The target is a GNAT family N-acetyltransferase from Clostridia, or possibly one domain of that protein.

Target sequence: MKTKYEFRDILPEELDQVIQIEQICFPPNEACSAKSMRERVANAPETFMVAVDKETGKVAGFLNGVATDEAVFRDEFFTDSTLHNPEGKNVMLLGLDVLPEYRHQGLAREIMTQYVEREQKRGRECLYLTCLDNKVEMYKKMDYTDNGISGSAWGGEEWHDMSRKIR

The site centred on a helical face bearing Q17, I19, Q20, I21, Q23 and I24, followed by a loop containing P28 and N29. Nearby lay R38, L99 and E101. The starting design was a 64-residue helical minibinder.

Starting binder sequence: DLARRAFYRVTQWLKERYEAYRRGRLSPKELEHFREALEFVAELEPELAGLPPDEAVRRAVERL

This is the structural model for those sequences.
């Protein structure tokens, strides 16, 4: 896995790729808008990890988030990247994307593994996310706890709040 | 090409919701998503920019 992919912070020139990948991976009612994605890359590049295919030099997947001292996920984290505090003790994860042709080889788990290791070195306490019901078991296998139905109404969907202590 | 894949995906989503949009049946939040989707396809196909939403969707669907 690590010999096939480079895991690192996003570069500015990769912005269009992640905007387009987001729209491929999620329907418009769930996807981060192009505007919000531009703001995330501008305001929070250090918590935006890409997996780059070494053979093509193209982004295969990514995991992005914002750091905060808050401990409850809320929908404003999806739309207001100015909430990002680089010194925050927690990270609110906003999107884990893998292009369809890169799926079924463990890449999503590897992106999460690399992200967790980096945020552990940065001294973060917890990671938070919301996910649809059909992803709850996947995140539990990644050591997340299911905290029940979220207050989030993002995209008109019902979400589960998930958390992982990493300190 | 990622741009063509994204355009196709978002245009199909717009097409599925176009009738509800025309009839004023989208909620405020659904309308926000619909407008964001139009903006996205217009960034990929500038000829769609500035068109009324009805015309923009119709032309985007013609490109499928």
């Amino acid at each position: 896995m690590k010999t096939k992919y480079e895991f690192r912070d996003i570069l500015p020139e990769e912005l269009d790729q992640v905007i387009q990948i987001e729209q491929i991976c999620f329907p418009p009612n769930e996807a981060c808008s192009a505007k919000s994605m531009r703001e995330r890359v501008a305001n929070a590049p250090e918590t935006f990890m890409v997996a780059v295919d070494k053979e093509t030099g193209k982004v295969a997947g990514f995991l992005n988030g914002v750091a905060t001292d808050e401990a409850v996920f809320r929908d404003e984290f999806f739309t207001d990247s100015t909430l990002h505090n680089p010194e925050g003790k927690n990270v609110m994860l906003l999107g884990l994307d893998v292009l369809p042709e890169y799926r079924h080889q463990g890449l999503a788990r590897e992106i999460m593994t690399q992200y967790v290791e980096r945020e552990q070195k940065r001294g973060r306490e917890c990671l938070y996310l919301t996910c649809l019901d059909n992803k709850v078991e996947m995140y539990k296998k990644m050591d997340y706890t299911d905290n029940g139905i979220s207050g989030s109404a993002w995209g008109g969907e019902e979400w589960h709040d998930m958390s992982r202590k990493i300190r | 090409d990622l741009a063509r894949r994204a355009f196709y995906r978002v245009t199909q989503w717009l097409k599925e919701r176009y009738e509800a949009y025309r009839r004023g049946r989208l909620s405020p939040k659904e309308l926000e998503h619909f407008r964001e989707a139009l903006e996205f396809v217009a960034e990929l196909e500038p000829e769609l920019a500035g068109l009324p939403p009805d015309e923009a969707v119709r032309r985007a669907v013609e490109r499928l």

From the binder's first helix, L2, R5, A6, V10 and W13 faced the site, joined by H33, A37, F40 and E43 from the second. All structures and outcomes here were computed by a structural model and remain unverified by experiment.

## Step 1: positions 5 and 40

Changing R to F at position 5 and F to W at position 40 was predicted to be severely damaging. Binder R5 had rested on target I24 and formed a salt bridge with E101, while F40 lay against target I19 and Q23. The variant could not be placed reliably. Lost charge pairing or the larger indole ring could have been responsible.

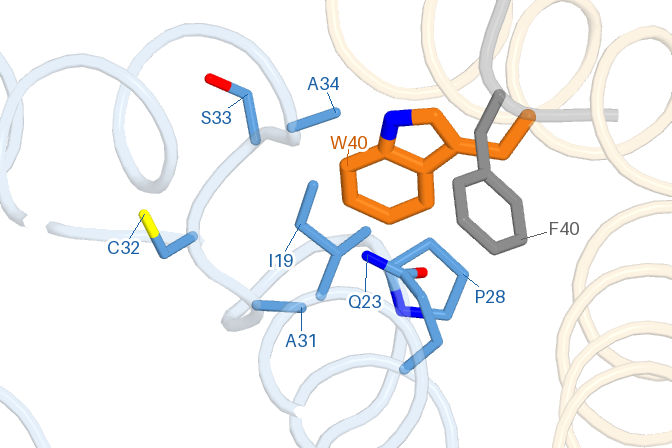
F to W at position 40 near target I19, Q23 and A34, with the old side chain gray, the new one orange and target residues blue. Each close-up shows one of several predicted models, with close polar atoms joined by dashes; the description keeps to bonds found in a majority of the models.

## Step 2: positions 33, 37, 40 and 43

With H to N at position 33, A to P at position 37, F to L at position 40 and E to R at position 43, predicted affinity was far lower. The original residues had met target N29, P28, I19 with Q23, and R38, respectively. No dependable binding mode remained. Proline may have distorted the second helix, and arginine may have repelled target R38.

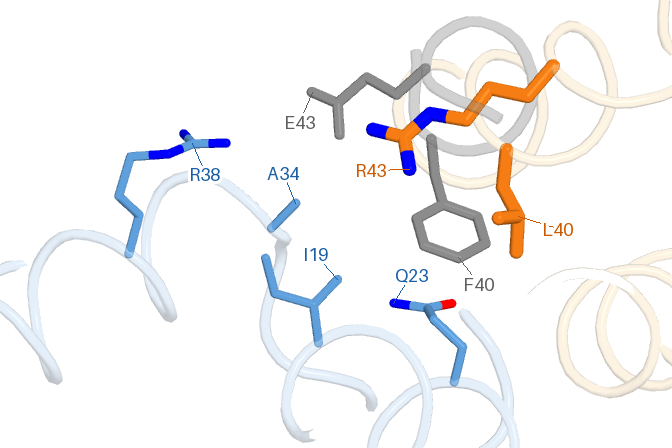
F to L at position 40 and E to R at position 43, with target I19, Q23 and R38.

## Step 3: positions 2 and 6

L to R at position 2, paired with A to L at position 6, lowered predicted affinity sharply. Binder L2 had nestled among target Q17, Q20, I21 and L99, and A6 against Q20 and I24. The new complex was uncertain, but a charge in a partly hydrophobic hollow and extra bulk at a close approach were both plausible costs.

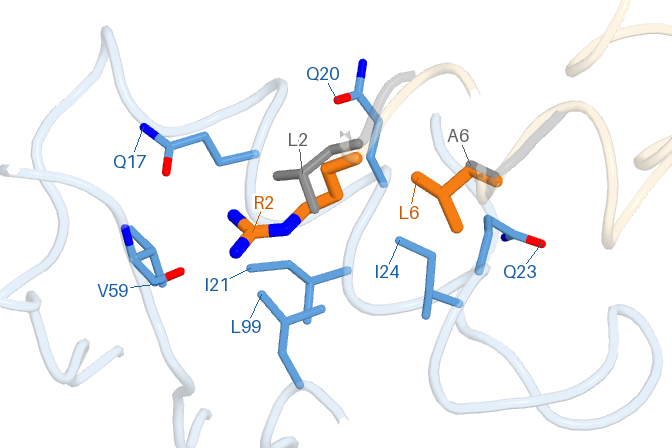
L to R at position 2 and A to L at position 6, overlaid on the earlier pose near target Q20, I21 and L99.

## Step 4: positions 36 and 44

E to Y at position 36 and L to H at position 44 were together predicted to be damaging. The tyrosine leaned on target S33, which the glutamate had only grazed. However, the histidine gave up a faint contact with target Q20, and binder A37 lost its packing on target P28. These losses may have outweighed the gain.

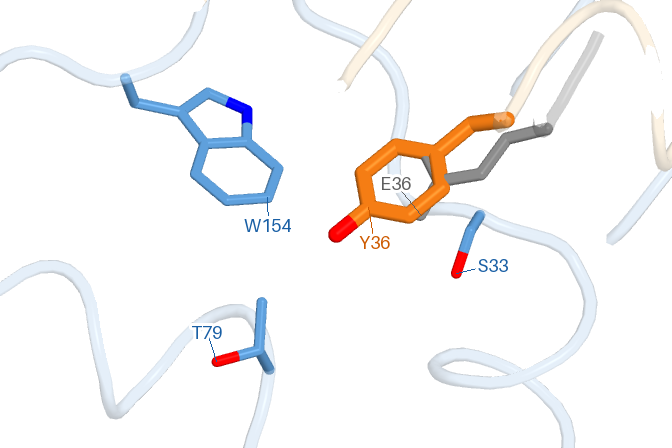
E to Y at position 36, with target S33, T79 and W154.

## Step 5: positions 29 and 36

Predicted affinity was higher after K to R at position 29 and E to Q at position 36, and this variant became the current lead. Neither new side chain held a consistent contact with the target, so the contacts did not explain the gain. Removing a negative charge could have helped near a target helix rich in acidic residues.

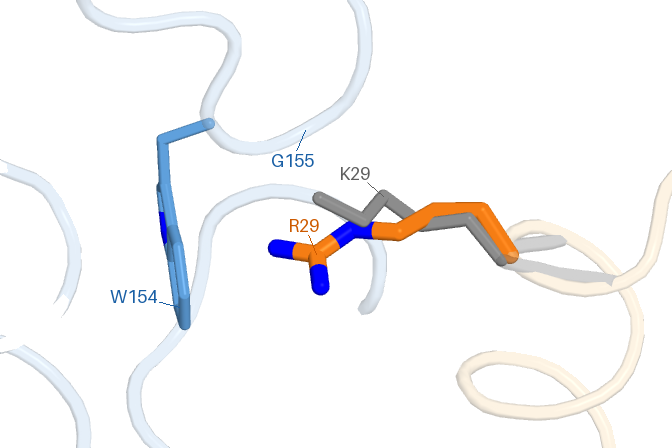
K to R at position 29, with target W154 and G155.

## Step 6: positions 2, 3, 6 and 10

The combination of L to F at position 2, A to K at position 3, A to D at position 6 and V to I at position 10 was predicted to be highly damaging. Binder L2, A3 and A6 had all bordered target Q20, while V10 met Q23 and P28. No trustworthy pose emerged. Enlarging this whole face may have crowded the target helix, and the aspartate may have been costly to bury.

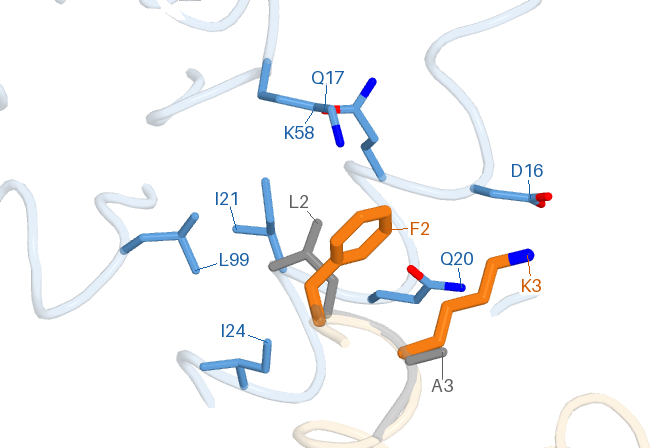
L to F at position 2 and A to K at position 3, overlaid on the earlier pose near target Q17, Q20 and I21.

## Step 7: positions 2 and 5

L to F at position 2 with R to K at position 5 gave much lower predicted affinity. The phenylalanine kept the leucine's partners and also reached target I24 and K58. The lysine preserved both the packing on target I24 and the salt bridge with E101. The contacts offered no explanation, a reminder that touching more residues need not mean fitting better.

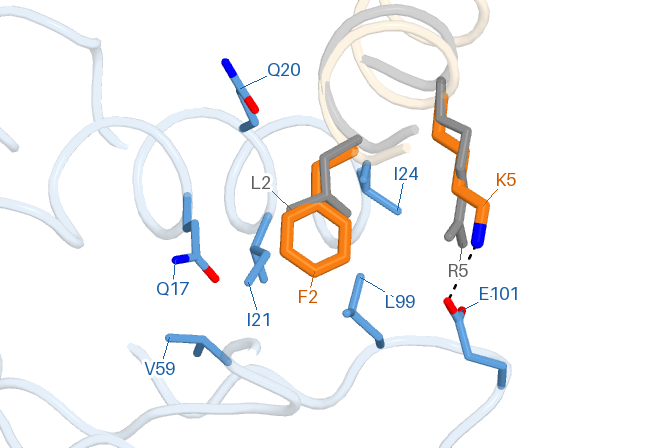
L to F at position 2 and R to K at position 5, with target I21, I24, L99 and E101.

## Step 8: positions 9, 16, 17 and 33

R to N at position 9, E to G at position 16, R to Q at position 17 and H to K at position 33 were jointly predicted to be advantageous. All were carried into the current lead.

Binder N9 kept the arginine's hydrogen bond to the backbone of target I24 but not its packing. K33 stayed on target N29 while losing G155, and binder A37 slipped from target P28. Positions 16 and 17 had no lasting target contact before or after. The contacts did not account for the improvement.

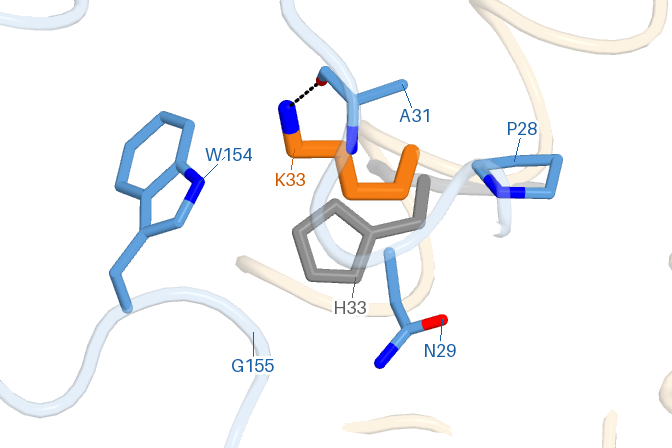
H to K at position 33, with target P28, N29 and G155.

## Step 9: positions 6, 10 and 43

Predicted affinity fell steeply with A to I at position 6, V to W at position 10 and E to D at position 43. The variant had no reliable placement. Larger side chains may not have fitted where binder A6 met target Q20 and V10 met Q23 and P28. Aspartate kept the negative charge but may have been too short to reach target R38.

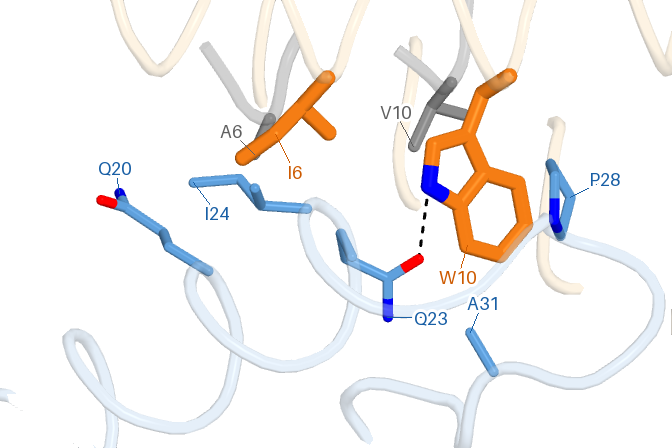
V to W at position 10 and A to I at position 6, with target Q20, Q23 and P28.

## Step 10: positions 9, 33 and 63

N to P at position 9, K to Y at position 33 and R to L at position 63 were predicted to be very damaging as a set. Binder N9 had bonded to the backbone of target I24 and K33 had touched N29, whereas R63 had no regular partner on the target. The resulting pose was doubtful. Proline, which cannot donate a backbone hydrogen bond, may have disrupted the first helix.

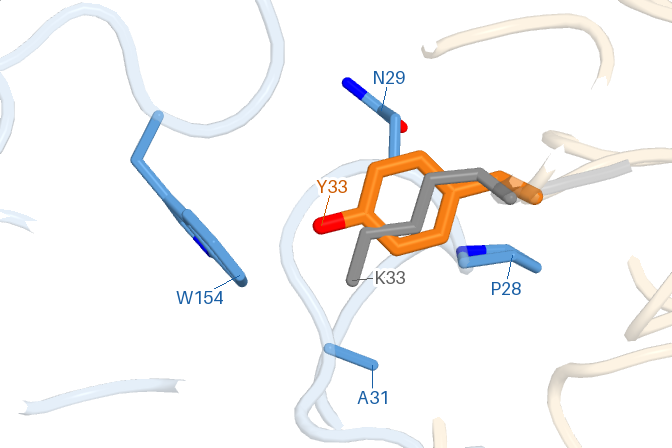
K to Y at position 33, overlaid on the earlier pose near target P28, N29 and W154.

## Step 11: positions 5 and 9

For R to V at position 5 and N to Q at position 9, predicted affinity was far lower. Valine still touched target I24, but the salt bridge with E101 was gone. Glutamine kept the hydrogen bond to the I24 backbone, and both it and binder A6 gained packing on that residue. The lost charge pair was the likeliest cause, although step 7 suggested that keeping it was no guarantee.

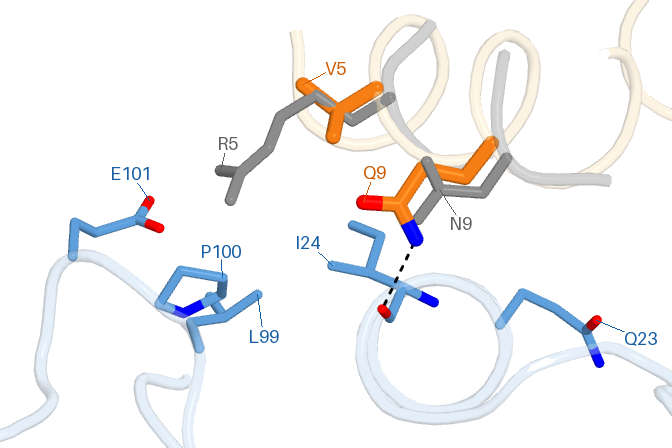
R to V at position 5 and N to Q at position 9, with target I24 and E101.

## Step 12: positions 3, 12 and 37

A to K at position 3, Q to R at position 12 and A to Q at position 37 raised predicted affinity, and the variant became the current lead.

Where the alanine had only brushed target P28, binder Q37 packed against it and hydrogen-bonded to both its backbone and target Q23. Binder K3 bonded to target Q20 through its own backbone, and position 12 stayed out of contact. Meanwhile, binder N9 lost its bond to target I24, and V10 left P28. Glutamine's reach and its amide, which both donates and accepts hydrogen bonds, plausibly drove the gain, though it was not tested alone.

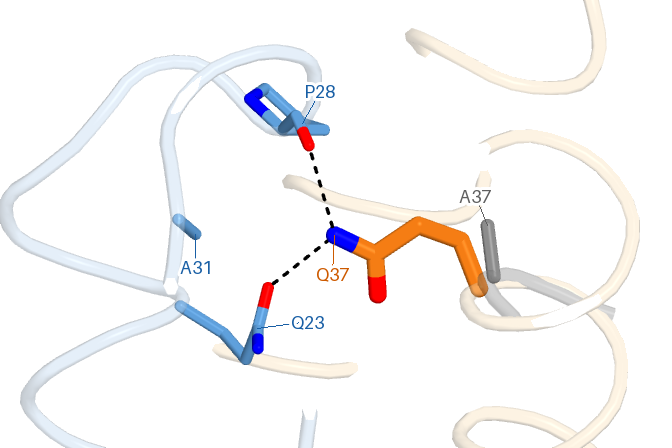
A to Q at position 37, with target Q23, P28 and A31.

## Step 13: positions 13, 36 and 43

Substituting W to F at position 13, Q to I at position 36 and E to K at position 43 was predicted to be strongly damaging. Binder F13 still covered target P28 and N29, and I36 touched S33, as Q36 had come to do in the current lead. K43, however, replaced the salt bridge with a positive charge beside target R38, a probable source of repulsion. Binder K33 also lost a hydrogen bond it had acquired to the backbone of target A31.

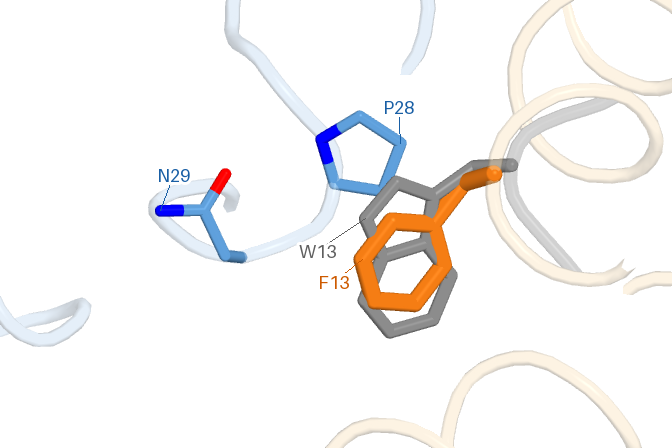
W to F at position 13, with target P28 and N29.

## Step 14: positions 3 and 43

Much lower predicted affinity followed K to L at position 3 and E to W at position 43. The model found no convincing complex. Leucine could in principle have kept the backbone bond to target Q20, so suspicion fell more on tryptophan, which was bulky and could not form the salt bridge with target R38.

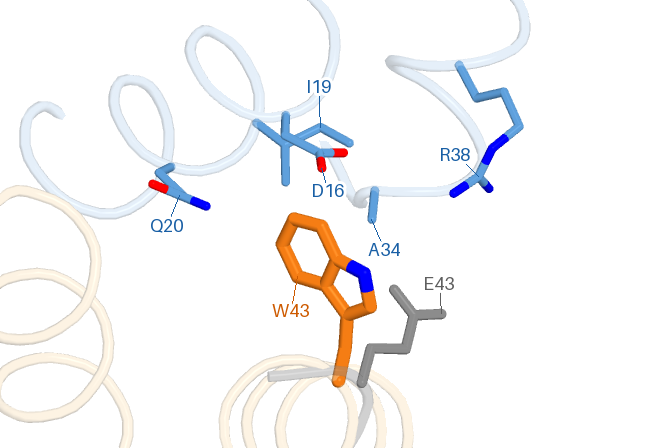
E to W at position 43, with target I19, A34 and R38.

## Step 15: positions 2, 13 and 33

L to N at position 2, W to Y at position 13 and K to Q at position 33 reduced predicted affinity greatly, leaving the binding mode unresolved. Polar asparagine was probably a poor substitute for leucine against target I21, I24 and L99. The other substitutions may have loosened the hold of binder W13 and K33 on the target loop at P28 and N29.

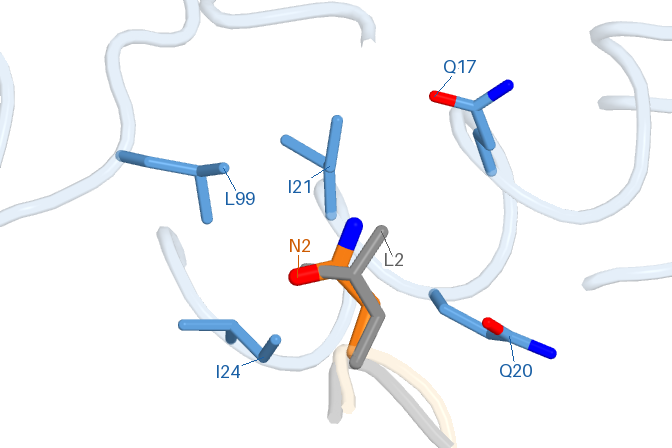
L to N at position 2, overlaid on the earlier pose near target I21, I24 and L99.

## Step 16: positions 9 and 29

The pairing of N to A at position 9 and R to V at position 29 was predicted to be damaging. Position 9 only skimmed the target with either residue. Binder R29, however, reached the backbone of target A153 in the current lead, forming a hydrogen bond that valine's side chain could not make. That loss was the more likely explanation.

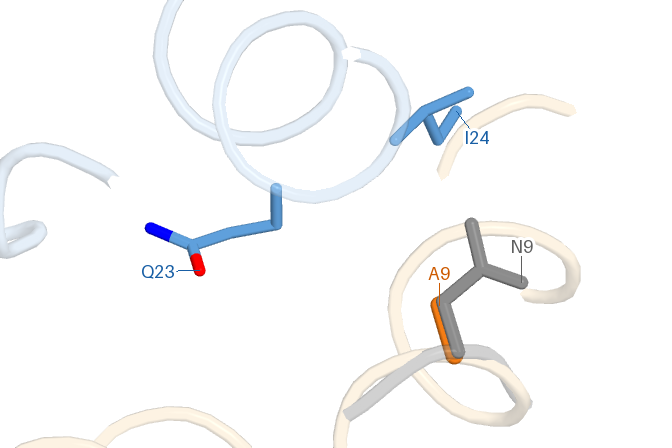
N to A at position 9, with target Q23 and I24.

## Step 17: positions 36, 37 and 44

With Q to L at position 36, Q to M at position 37 and L to F at position 44, predicted affinity dropped a long way. No pose was credible. Binder Q36 had rested on target S33, and L44 had grazed Q20. Methionine could not reproduce the hydrogen bonds from binder Q37 to target Q23 and P28, which suggested that this patch needed polar partners.

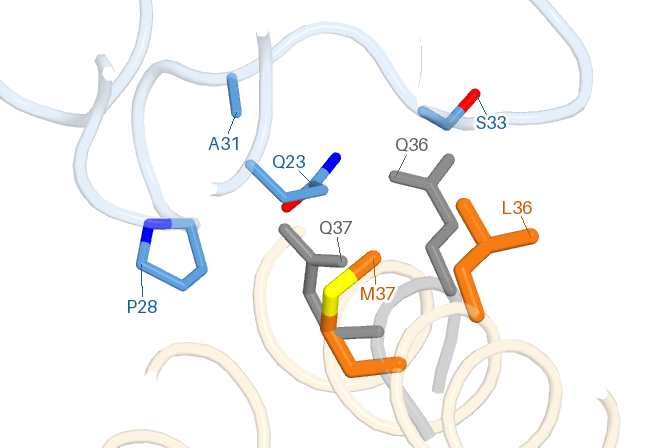
Q to M at position 37 and Q to L at position 36, with target Q23, P28 and S33.

## Step 18: positions 38 and 58

L to A at position 38 and R to E at position 58 were predicted to be tolerated, with affinity essentially unchanged. Neither binder position engaged the target before or after, which probably explained the indifference. The substitutions were not carried forward.

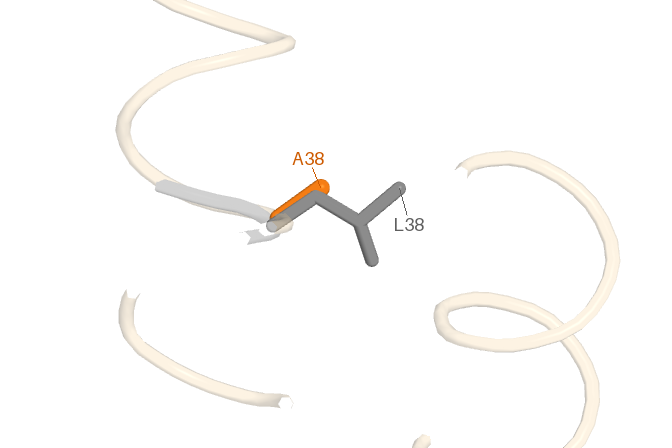
L to A at position 38, with no target residue close enough to be drawn.

## Step 19: positions 6 and 29

A to M at position 6 alongside R to Q at position 29 was predicted to be severely damaging. The variant's placement was unreliable. Methionine may have crowded target Q20, where binder A6 had sat closely, and glutamine may have fallen short of the target A153 backbone that R29 had reached.

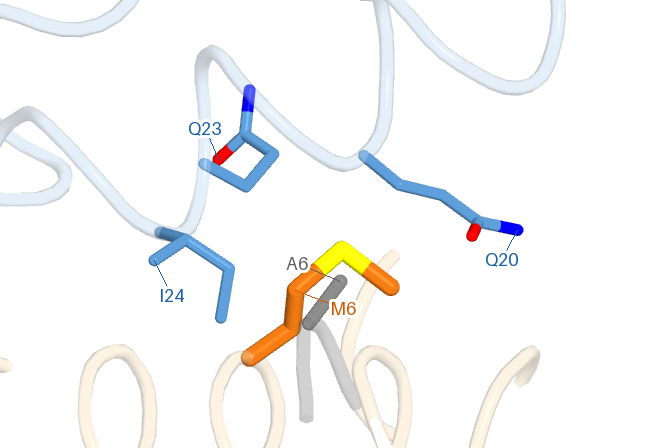
A to M at position 6, with target Q20, Q23 and I24.

## The final design and what the target favors

The best design came from step 12 and also carried the substitutions from steps 5 and 8. Its predicted affinity was far higher than that of the starting design, and its interface was modelled with confidence.

Final binder sequence: DLKRRAFYNVTRWLKGQYEAYRRGRLSPRELEKFRQQLEFVAELEPELAGLPPDEAVRRAVERL

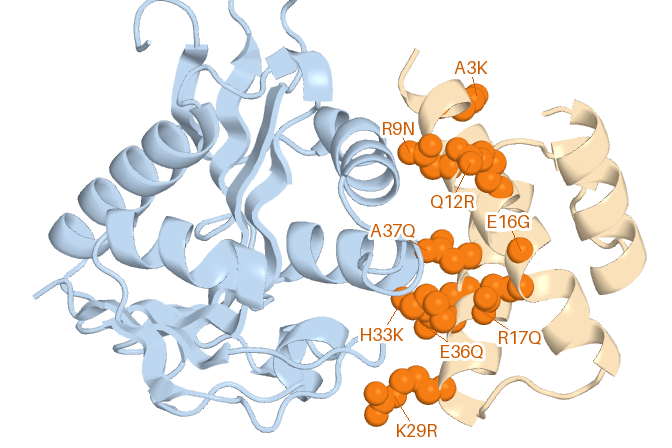
The whole final complex, with the target pale blue, the binder pale orange and side chains that differ from the start as orange spheres.

Every step changed several residues, so the preferences at individual positions remain inferences. On the binder's first helix, the predictions favored leucine at position 2 against target I21, I24 and L99, and arginine at position 5 paired with target E101. They favored small side chains at positions 6 and 10, facing target Q20 and Q23, and tryptophan at position 13 over target P28 and N29.

On the second helix, they favored long polar side chains able to reach the target's backbone: R29 to A153, K33 to A31, and Q37 to P28, with Q37 also bonding to target Q23. Binder Q36 rested on target S33, F40 covered target I19 and Q23, and E43 supplied the negative charge opposite target R38.

The predictions argued against added bulk at binder positions 6 and 10, polar or aromatic replacements for L2, prolines within the contacting helices, and hydrophobic replacements for R29 or Q37. Every variant that altered R5 or E43 had far lower predicted affinity, even when the charge was kept, so the predictions favored preserving both salt bridges with their original side chains.